# Side-chain swaps in a minibinder against OHCU decarboxylase

The target was 2-oxo-4-hydroxy-4-carboxy-5-ureidoimidazoline (OHCU) decarboxylase from Pseudomonadota, an enzyme of uric acid breakdown. The site was a stretch of helices and connecting loops, mostly in the N-terminal half of the sequence shown.

Target sequence: MVTYSLDEVNRFSQDAFVEVFGGVAEHTPWVAAVAQREAPFATRKALIDAFTKALHDADEEAQLALIRAHPDLAGKAARAGKMADASVNEQSGAGLDQLSDAEYEQFTQLNGTYKSNYGFPFIFAVKGATKHQILEAFQLRLQNSAKDEFAEALRQICRIFSFRLEDLVADEQSACSP

Starting minibinder, 78 residues: DDDDDDEFEEFKKIVLKFLEKFLERIKKSGGFSPSEVKILAKYLKMLKDGELDKDEFIAIVYNMFMYLKYILEKKRRQ

Folding the sequences together gives this model.
Amino acid sequence: MVTYSLDEVNRFSQDAFVEVFGGVAEHTPWVAAVAQREAPFATRKALIDAFTKALHDADEEAQLALIRAHPDLAGKAARAGKMADASVNEQSGAGLDQLSDAEYEQFTQLNGTYKSNYGFPFIFAVKGATKHQILEAFQLRLQNSAKDEFAEALRQICRIFSFRLEDLVADEQSACSP
Amino acid sequence: DDDDDDEFEEFKKIVLKFLEKFLERIKKSGGFSPSEVKILAKYLKMLKDGELDKDEFIAIVYNMFMYLKYILEKKRRQ
């Protein structure tokens, strides 16, 4: 696993930045491209904030496309082992790759119901969560309005940005550099 | 056996053929950097090989076009 210093990140060309960080937003490289406009970054937090800003400044259609690019939690791709490496690591940490057939069917039904109700997949930043906590979140969020769920999906995506960037970029070392 | 599945598979073939030809053209043109071509090629491979439902496929195609739009806007400013 390669972890970059903030100084290394700030020396990337625009193209190299997108090669490295383009997957931070699930299958959505333009988010990294826009975030790079804020370089140089004074802190890792500023880097994360640039991704958040890029998403929030985008129009609703672009936001929806990023939401729809996410695989279902415990979905068909997860069970078949056909997700991007970051998504594999995240869902495996929550035990979503080890579901019983009954649990898989439960997630399949919930994913289907959620998508039927809202027109986009259920987004949950799974780091540190158990499958039971995720199921509880499913049930609670199904009671929300479509507008509230769209906003919640974006909040969850920004939490995913933080987790993924913290895995890729070291903290605090650049602040101490001469 | 489902009409929607057949229609999506036909749509998918058309889009993938178009994107493959587009990628071949930009490789030869020299108008895109090697990194830009590599990124576009990565997402074309995902569209070809991934386990994507209809909405996921369309979303990733949209995201590729948004990235292309960014590239073209950047080149116009330079």
């Amino acid at each position: 696993m390669v972890t970059y210093s903030l100084d290394e990140v700030n020396r990337f060309s625009q193209d190299a930045f997108v090669e490295v960080f383009g997957g931070v937003a699930e299958h959505t490289p333009w988010v990294a491209a826009v975030a790079q406009r804020e370089a140089p970054f004074a802190t890792r937090k500023a880097l994360i904030d640039a991704f958040t800003k890029a998403l929030h400044d985008a129009d609703e259609e672009a936001q929806l496309a990023l939401i729809r690019a996410h695989p279902d939690l415990a979905g068909k791709a997860a069970r078949a082992g056909k997700m991007a490496d970051a998504s594999v690591n995240e869902q495996s940490g929550a035990g979503l790759d080890q579901l019983s057939d009954a649990e898989y069917e439960q997630f399949t039904q919930l994913n289907g119901t959620y998508k039927s109700n809202y027109g986009f997949p259920f987004i949950f930043a799974v780091k540190g969560a158990t499958k039971h906590q995720i199921l509880e979140a499913f049930q609670l969020r199904l009671q929300n309005s479509a507008k509230d769920e769209f906003a919640e999906a974006l909040r969850q995506i920004c939490r995913i940005f933080s987790f993924r960037l913290e895995d890729l970029v070291a903290d605090e070392q650049s602040a101490c550099s001469p | 056996d489902d009409d929607d599945d057949d229609e999506f598979e036909e749509f998918k073939k058309i889009v993938l053929k178009f994107l493959e030809k587009f990628l071949e053209r930009i490789k030869k043109s020299g108008g895109f950097s090697p990194s830009e071509v590599k990124i576009l090629a990565k997402y074309l491979k995902m569209l070809k090989d991934g386990e994507l439902d209809k909405d996921e496929f369309i979303a990733i195609v949209y995201n590729m076009f948004m990235y292309l739009k960014y590239i073209l806007e950047k080149k116009r400013r330079q």

The binder faced this site mainly with its second and third helices. Nobody measured binding, and every structure and outcome here came from computational prediction.

## I39L

Binder Ile39, on helix 2, rested against target Val18, Glu19 and Pro29. Changing it to leucine likely left the binder neither tighter nor looser, and the starting sequence remained the working design. Leu39 touched only Pro29, which suggested that the other contacts were worth little.

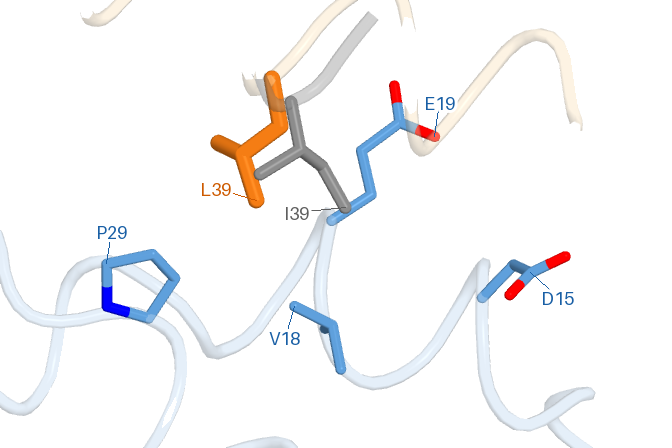
I39L beside target Val18, Glu19 and Pro29, with the old side chain gray, the new one orange and target residues blue. In every panel, a dashed line is a polar contact in that particular model; the text follows the consensus of the predictions, so the two can differ.

## S33T, I39M and E56D

Binder Ser33, in a loop, hydrogen-bonded to target Asp15, Ile39 sat against Val18, Glu19 and Pro29, and Glu56 on helix 3 grazed target Arg68 and His70 through Asp72. With all three swapped, the predicted grip loosened sharply. The mutant could not be placed on the target with any confidence, leaving no contacts to explain the loss.

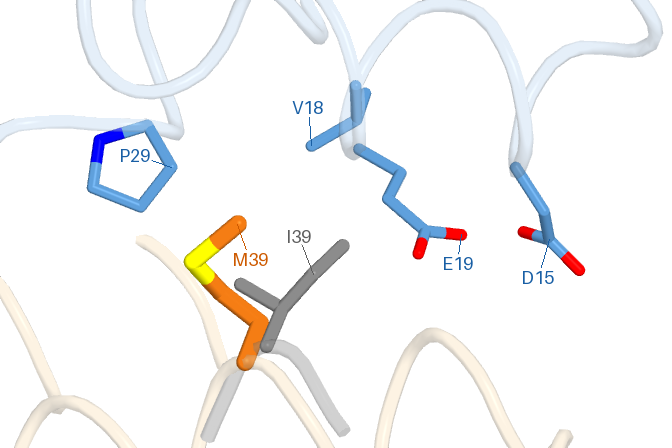
I39M with target Asp15, Val18, Glu19 and Pro29.

## E51Q

Glu51, in the loop between binder helices 2 and 3, formed a salt bridge with target Lys82. E51Q made for an essentially unchanged binder in the model and was not kept. Glutamine still lay against Lys82, so the charge pairing seemed dispensable, as it often is near solvent.

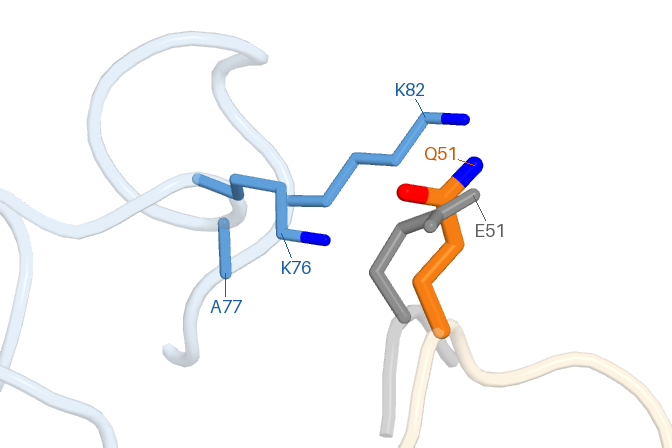
E51Q with target Lys76, Ala77 and Lys82.

## E56V, E73M and R77P

All three swaps fell on binder helix 3, where Glu56 skimmed target Arg68 and the loop after it, Glu73 brushed target Arg37, and Arg77 sat near that same positive charge. Together they likely made a looser binder. Val56 hardly reached the target, Met73 and Pro77 made no lasting contact, and binder Asp53 lost its salt bridge to target Lys115. That loss, or proline disturbing the helix end, may have outweighed any relief of charge repulsion.

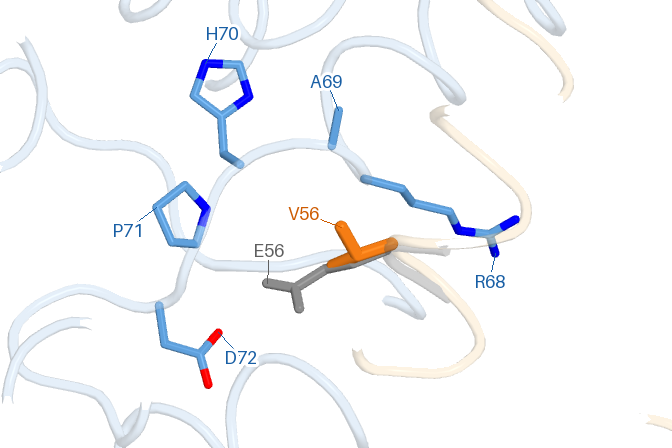
E56V with target Arg68, Ala69, His70, Pro71 and Asp72.

## Y70F

Binder Tyr70, on helix 3, lay against target Gln14, Ala33, Val34 and Arg37, and hydrogen-bonded to Gln14 and the Ala33 backbone. With phenylalanine there, the predicted grip tightened, and this mutant became the working design.

Phe70 kept the same neighbours without the hydrogen bonds. Elsewhere, binder Ile39 lost touch with target Pro29, and binder Lys74 lost its salt bridge to target Asp15. The lost contacts could not explain a gain, but perhaps the ring was what this patch needed, and the hydroxyl's bonds had not repaid the cost of shedding water.

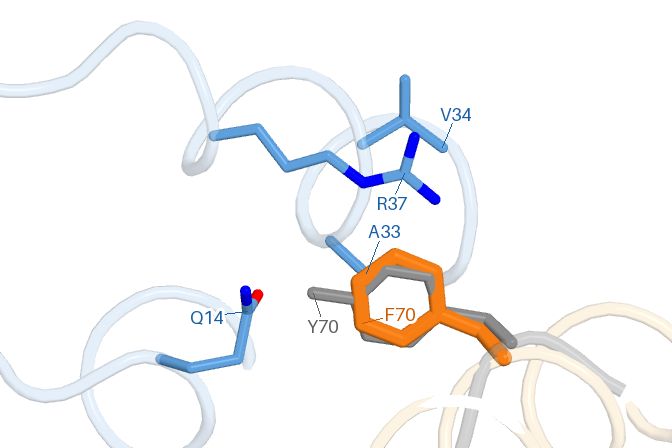
Y70F with target Gln14, Ala33, Val34 and Arg37.

## M46E, E56R and Y67W

Binder Met46, on helix 2, leaned on target His27, Glu56 skirted the target's His70 loop, and Tyr67 on helix 3 nestled among target Val18, Pro29, Trp30 and Ala33. The three swaps made for a worse predicted binder than the Y70F working design.

Glu46 stayed on His27, and Arg56 reached target His70 and Pro71 and bonded to the Ala69 backbone. Trp67 lost Ala33, however, and binder Ser33 and Ser35 lost their hydrogen bonds to target Asp15 and Glu19. The larger ring may have disturbed the seating, though the new charges could equally have been responsible.

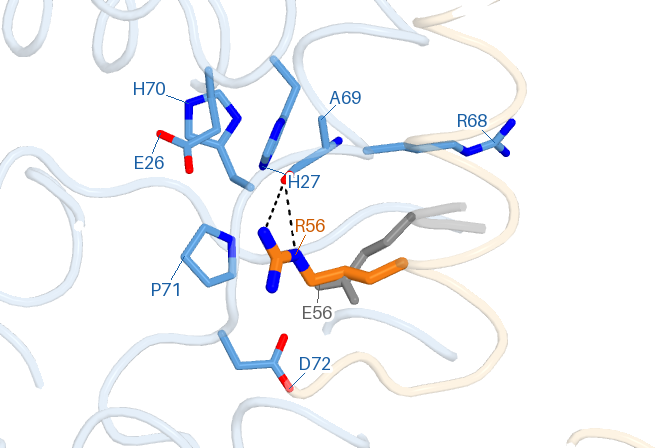
E56R with target Arg68, Ala69, His70, Pro71 and Asp72.

## E56Q

Binder Glu56, only lightly in touch with target Arg68 and the His70 loop, was next swapped alone. Glutamine likely made the binder neither tighter nor looser and was not kept. It hydrogen-bonded to the backbone of target Ala69 and His70, but those bonds may simply have replaced bonds to water.

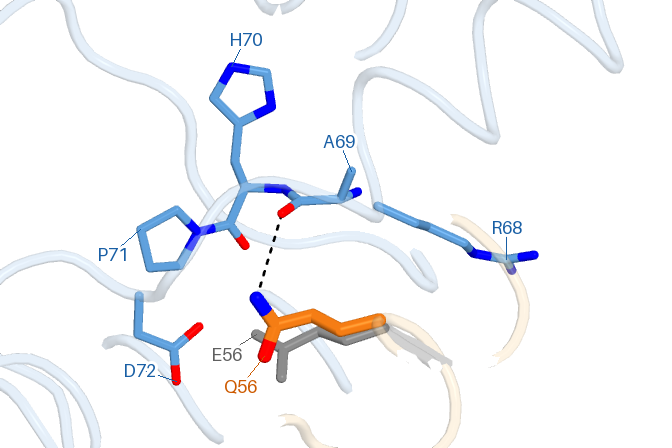
E56Q with target Arg68, Ala69, His70, Pro71 and Asp72.

## K38R

Binder Lys38, on helix 2, lay against target Glu19 in a salt bridge. The modelled grip of the K38R mutant neither tightened nor loosened, so lysine stayed. Arginine made the same pairing, and either positive side chain appeared to serve.

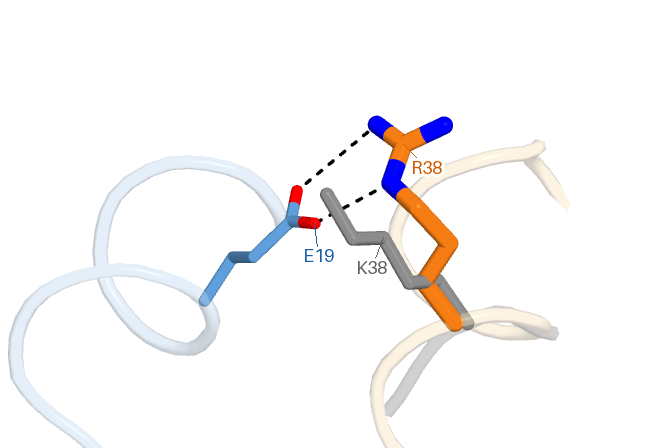
K38R with target Glu19.

## I39Y, M46H and N63Y

In the working design, Ile39 touched target Val18 and Glu19, and Met46 touched His27. Binder Asn63, midway along helix 3, hydrogen-bonded to target Thr28 and the His27 backbone and lay against Ala65. These swaps made for a far worse predicted binder.

The binder shifted on the target. Tyr39 pressed against target Val18, Gly22 and Pro29, His46 scarcely reached His27, and Tyr63 exchanged the asparagine's bonds for others to the Arg68 and Ala69 backbone. Two new bulky rings plausibly displaced the helices, although their effects could not be separated here.

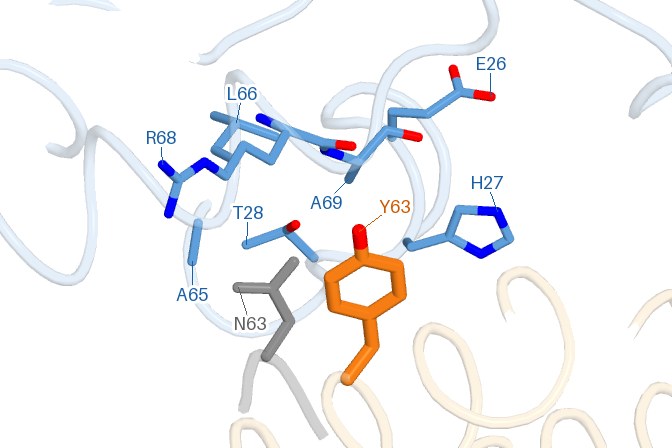
N63Y with target His27, Thr28, Ala65, Arg68 and Ala69.

## S33T

Binder Ser33, hydrogen-bonded to target Asp15, was now changed on its own. Threonine likely left binding about where it was and was not kept. It preserved the bond, presumably through its own hydroxyl, and added some packing on Asp15. This pointed to I39M, E56D or the combination as the trouble in the earlier triple mutant, though that one still carried Tyr70.

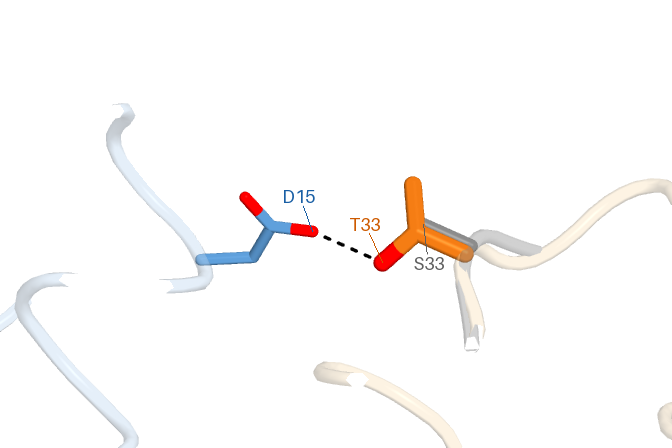
S33T with target Asp15.

## I39K, Y43N and D55Q

On binder helix 2, Ile39 met target Val18 and Glu19, and Tyr43 covered His27 and Pro29, while Asp55 on helix 3 just brushed target Arg68. The predicted grip of this mutant loosened greatly.

Lys39 bonded to the backbone of target Glu19, Asn43 to that of His27, and Gln55 to that of Gly119. But position 43 no longer packed on His27 or Pro29, and binder Asn63 lost its bond to His27. Polar groups were probably a poor substitute for nonpolar cover around the proline.

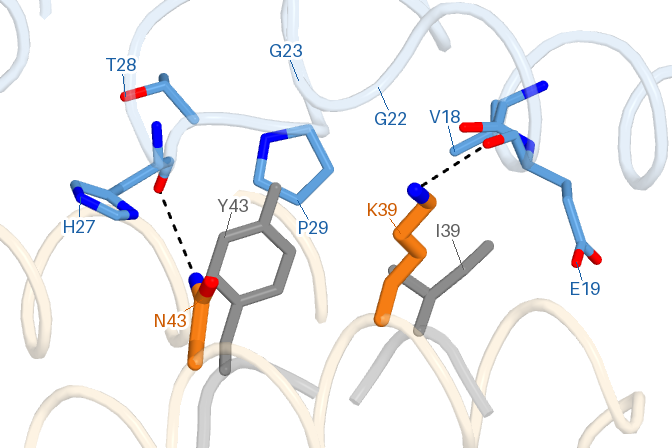
I39K and Y43N with target Val18, Glu19, His27 and Pro29.

## I39T, K42R and M46V

These swaps ran along binder helix 2, where Ile39 contacted target Val18 and Glu19, Lys42 had no persistent partner, and Met46 contacted target His27. They made for a better predicted binder, which became the working design with Phe70 retained.

Thr39 now sat on target Pro29, Arg42 grazed Glu19 and Gly23, and Val46 kept His27. Binder Glu36 and Glu51 also gained packing on target Asp15 and Lys76, respectively. Smaller side chains at 39 and 46 may have let the helix settle more comfortably, but no single swap could be credited.

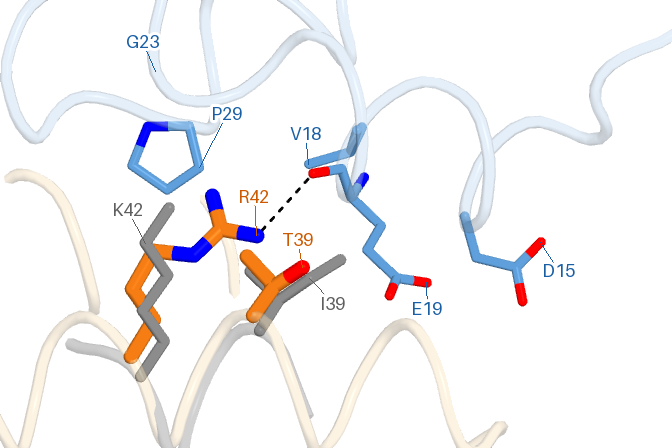
I39T and K42R with target Val18, Glu19, Gly23 and Pro29.

## K38R, E56Q and M66A

Binder Lys38 still paired with target Glu19, Glu56 now sat near the like-charged target Asp72, and Met66 on helix 3 rested on target Trp30. The three swaps likely made the binder neither tighter nor looser and were not kept. Arg38 held the salt bridge, Gln56 again bonded to the target's Ala69 and His70 backbone, and even Ala66 reached Trp30. Methionine's length seemed unnecessary, unless the other swaps masked a cost.

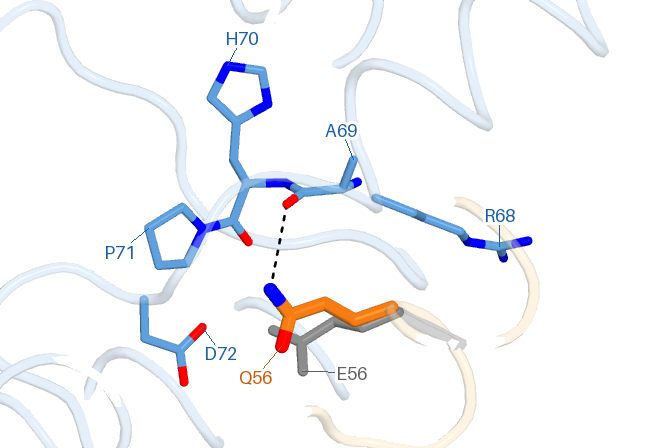
E56Q with target Ala69, His70 and Asp72.

## T39Y

Binder Thr39 touched only target Pro29. With tyrosine in its place, the modelled grip loosened sharply.

Tyr39 packed on target Val18, Gly22 and Pro29 and bonded to the Gly22 and Gly23 backbone. Meanwhile binder Ser35 and Glu36 lost their packing on target Glu19 and Asp15, and binder Asn63 lost its bond to His27. The ring probably acted as a wedge, gaining local contacts at its neighbours' expense, and it may have contributed to the earlier loss with I39Y too.

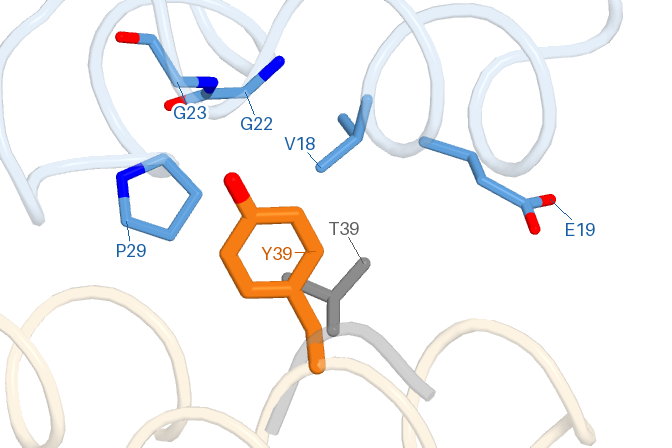
T39Y with target Val18, Gly22, Gly23 and Pro29.

## K38R, Y43L and I71V

Binder Lys38 paired with target Glu19, Tyr43 lay over target His27 and Pro29, and Ile71 on helix 3 had no regular contact with the target. The swaps made for an essentially unchanged binder in the prediction, and the working design stood. Arg38 kept the salt bridge, binder Arg42 gained one to the same Glu19, and Val71 stayed clear. Leu43 preserved the packing that asparagine had lost, suggesting that position 43 needed nonpolar bulk but not necessarily a ring.

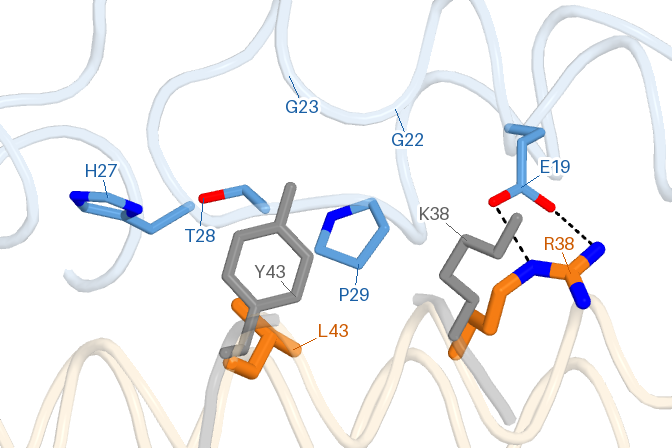
Y43L and K38R with target Glu19, His27 and Pro29.

## D55F, I60F and F70I

Along binder helix 3, Asp55 grazed target Arg68, Ile60 sat against His27 and Ala69, and Phe70 spanned Gln14, Ala33, Val34 and Arg37. This mutant was likely a far looser binder.

Phe55 lay on Arg68 and Phe60 kept the isoleucine's partners, but Ile70 reached only Ala33 and Val34. Binder Ser35, Glu36 and Lys38 also lost packing on the target's Asp15 and Glu19. Isoleucine may have been too short to replace the ring, or the added phenylalanines may have pushed the binder askew.

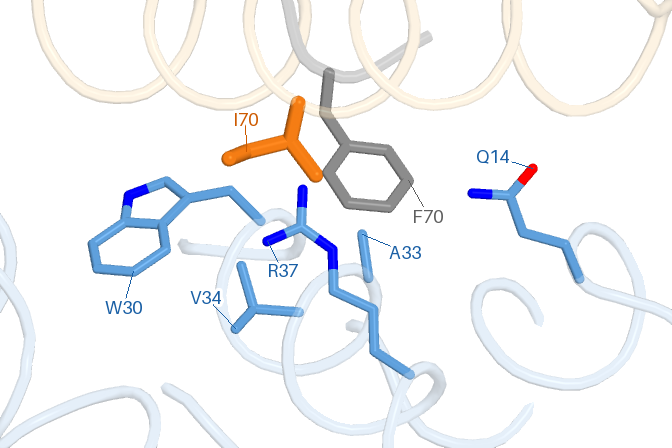
F70I with target Gln14, Ala33, Val34 and Arg37.

## The resulting design

The best design carried I39T, K42R, M46V and Y70F. It was predicted to bind far better than the starting sequence, with a confidently modelled interface.

Final sequence: DDDDDDEFEEFKKIVLKFLEKFLERIKKSGGFSPSEVKTLARYLKVLKDGELDKDEFIAIVYNMFMYLKFILEKKRRQ

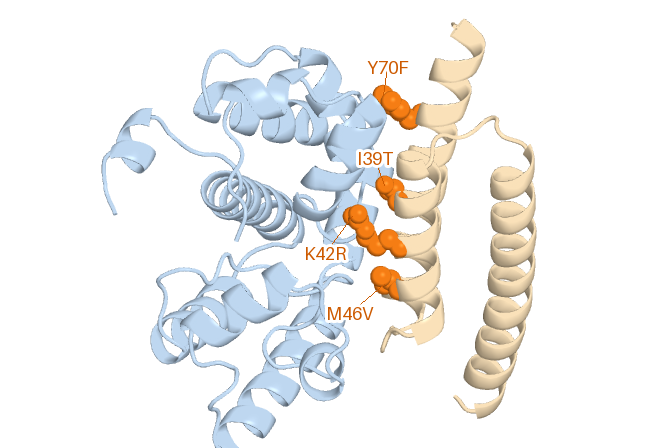
The whole final complex, with the target pale blue, the binder pale orange and side chains that differ from the start as orange spheres.

## What this target wants from a binder

The predictions favored a largely nonpolar face on binder helix 3. Phenylalanine was preferred to tyrosine at 70, against target Gln14, Ala33, Val34 and Arg37. Tyr67 covered target Val18, Pro29, Trp30 and Ala33, while Ala59, Ile60 and Tyr62 met the target helix from Glu61 to Ala69. Between these patches, binder Asn63 supplied a compact polar link to target His27 and Thr28. Positions 60, 63 and 67 were enlarged only in mutants with several swaps, all predicted to be weaker, and 59 and 62 were never varied.

On helix 2, the models favored a compact residue at 39 beside target Pro29, and nonpolar packing from 43 and 46 around His27. Threonine at 39 and valine at 46 did well together with Arg42. At the rim, a hydroxyl at binder position 33 suited target Asp15, and either lysine or arginine at 38 suited Glu19.

The clearest thing to avoid was a bulky ring at 39. Combinations with asparagine at 43, isoleucine at 70 or proline at 77 also fared poorly. Extra hydrogen bonds from position 56 brought no predicted gain, and new contacts generally counted for little when the surrounding interface was disturbed to make them.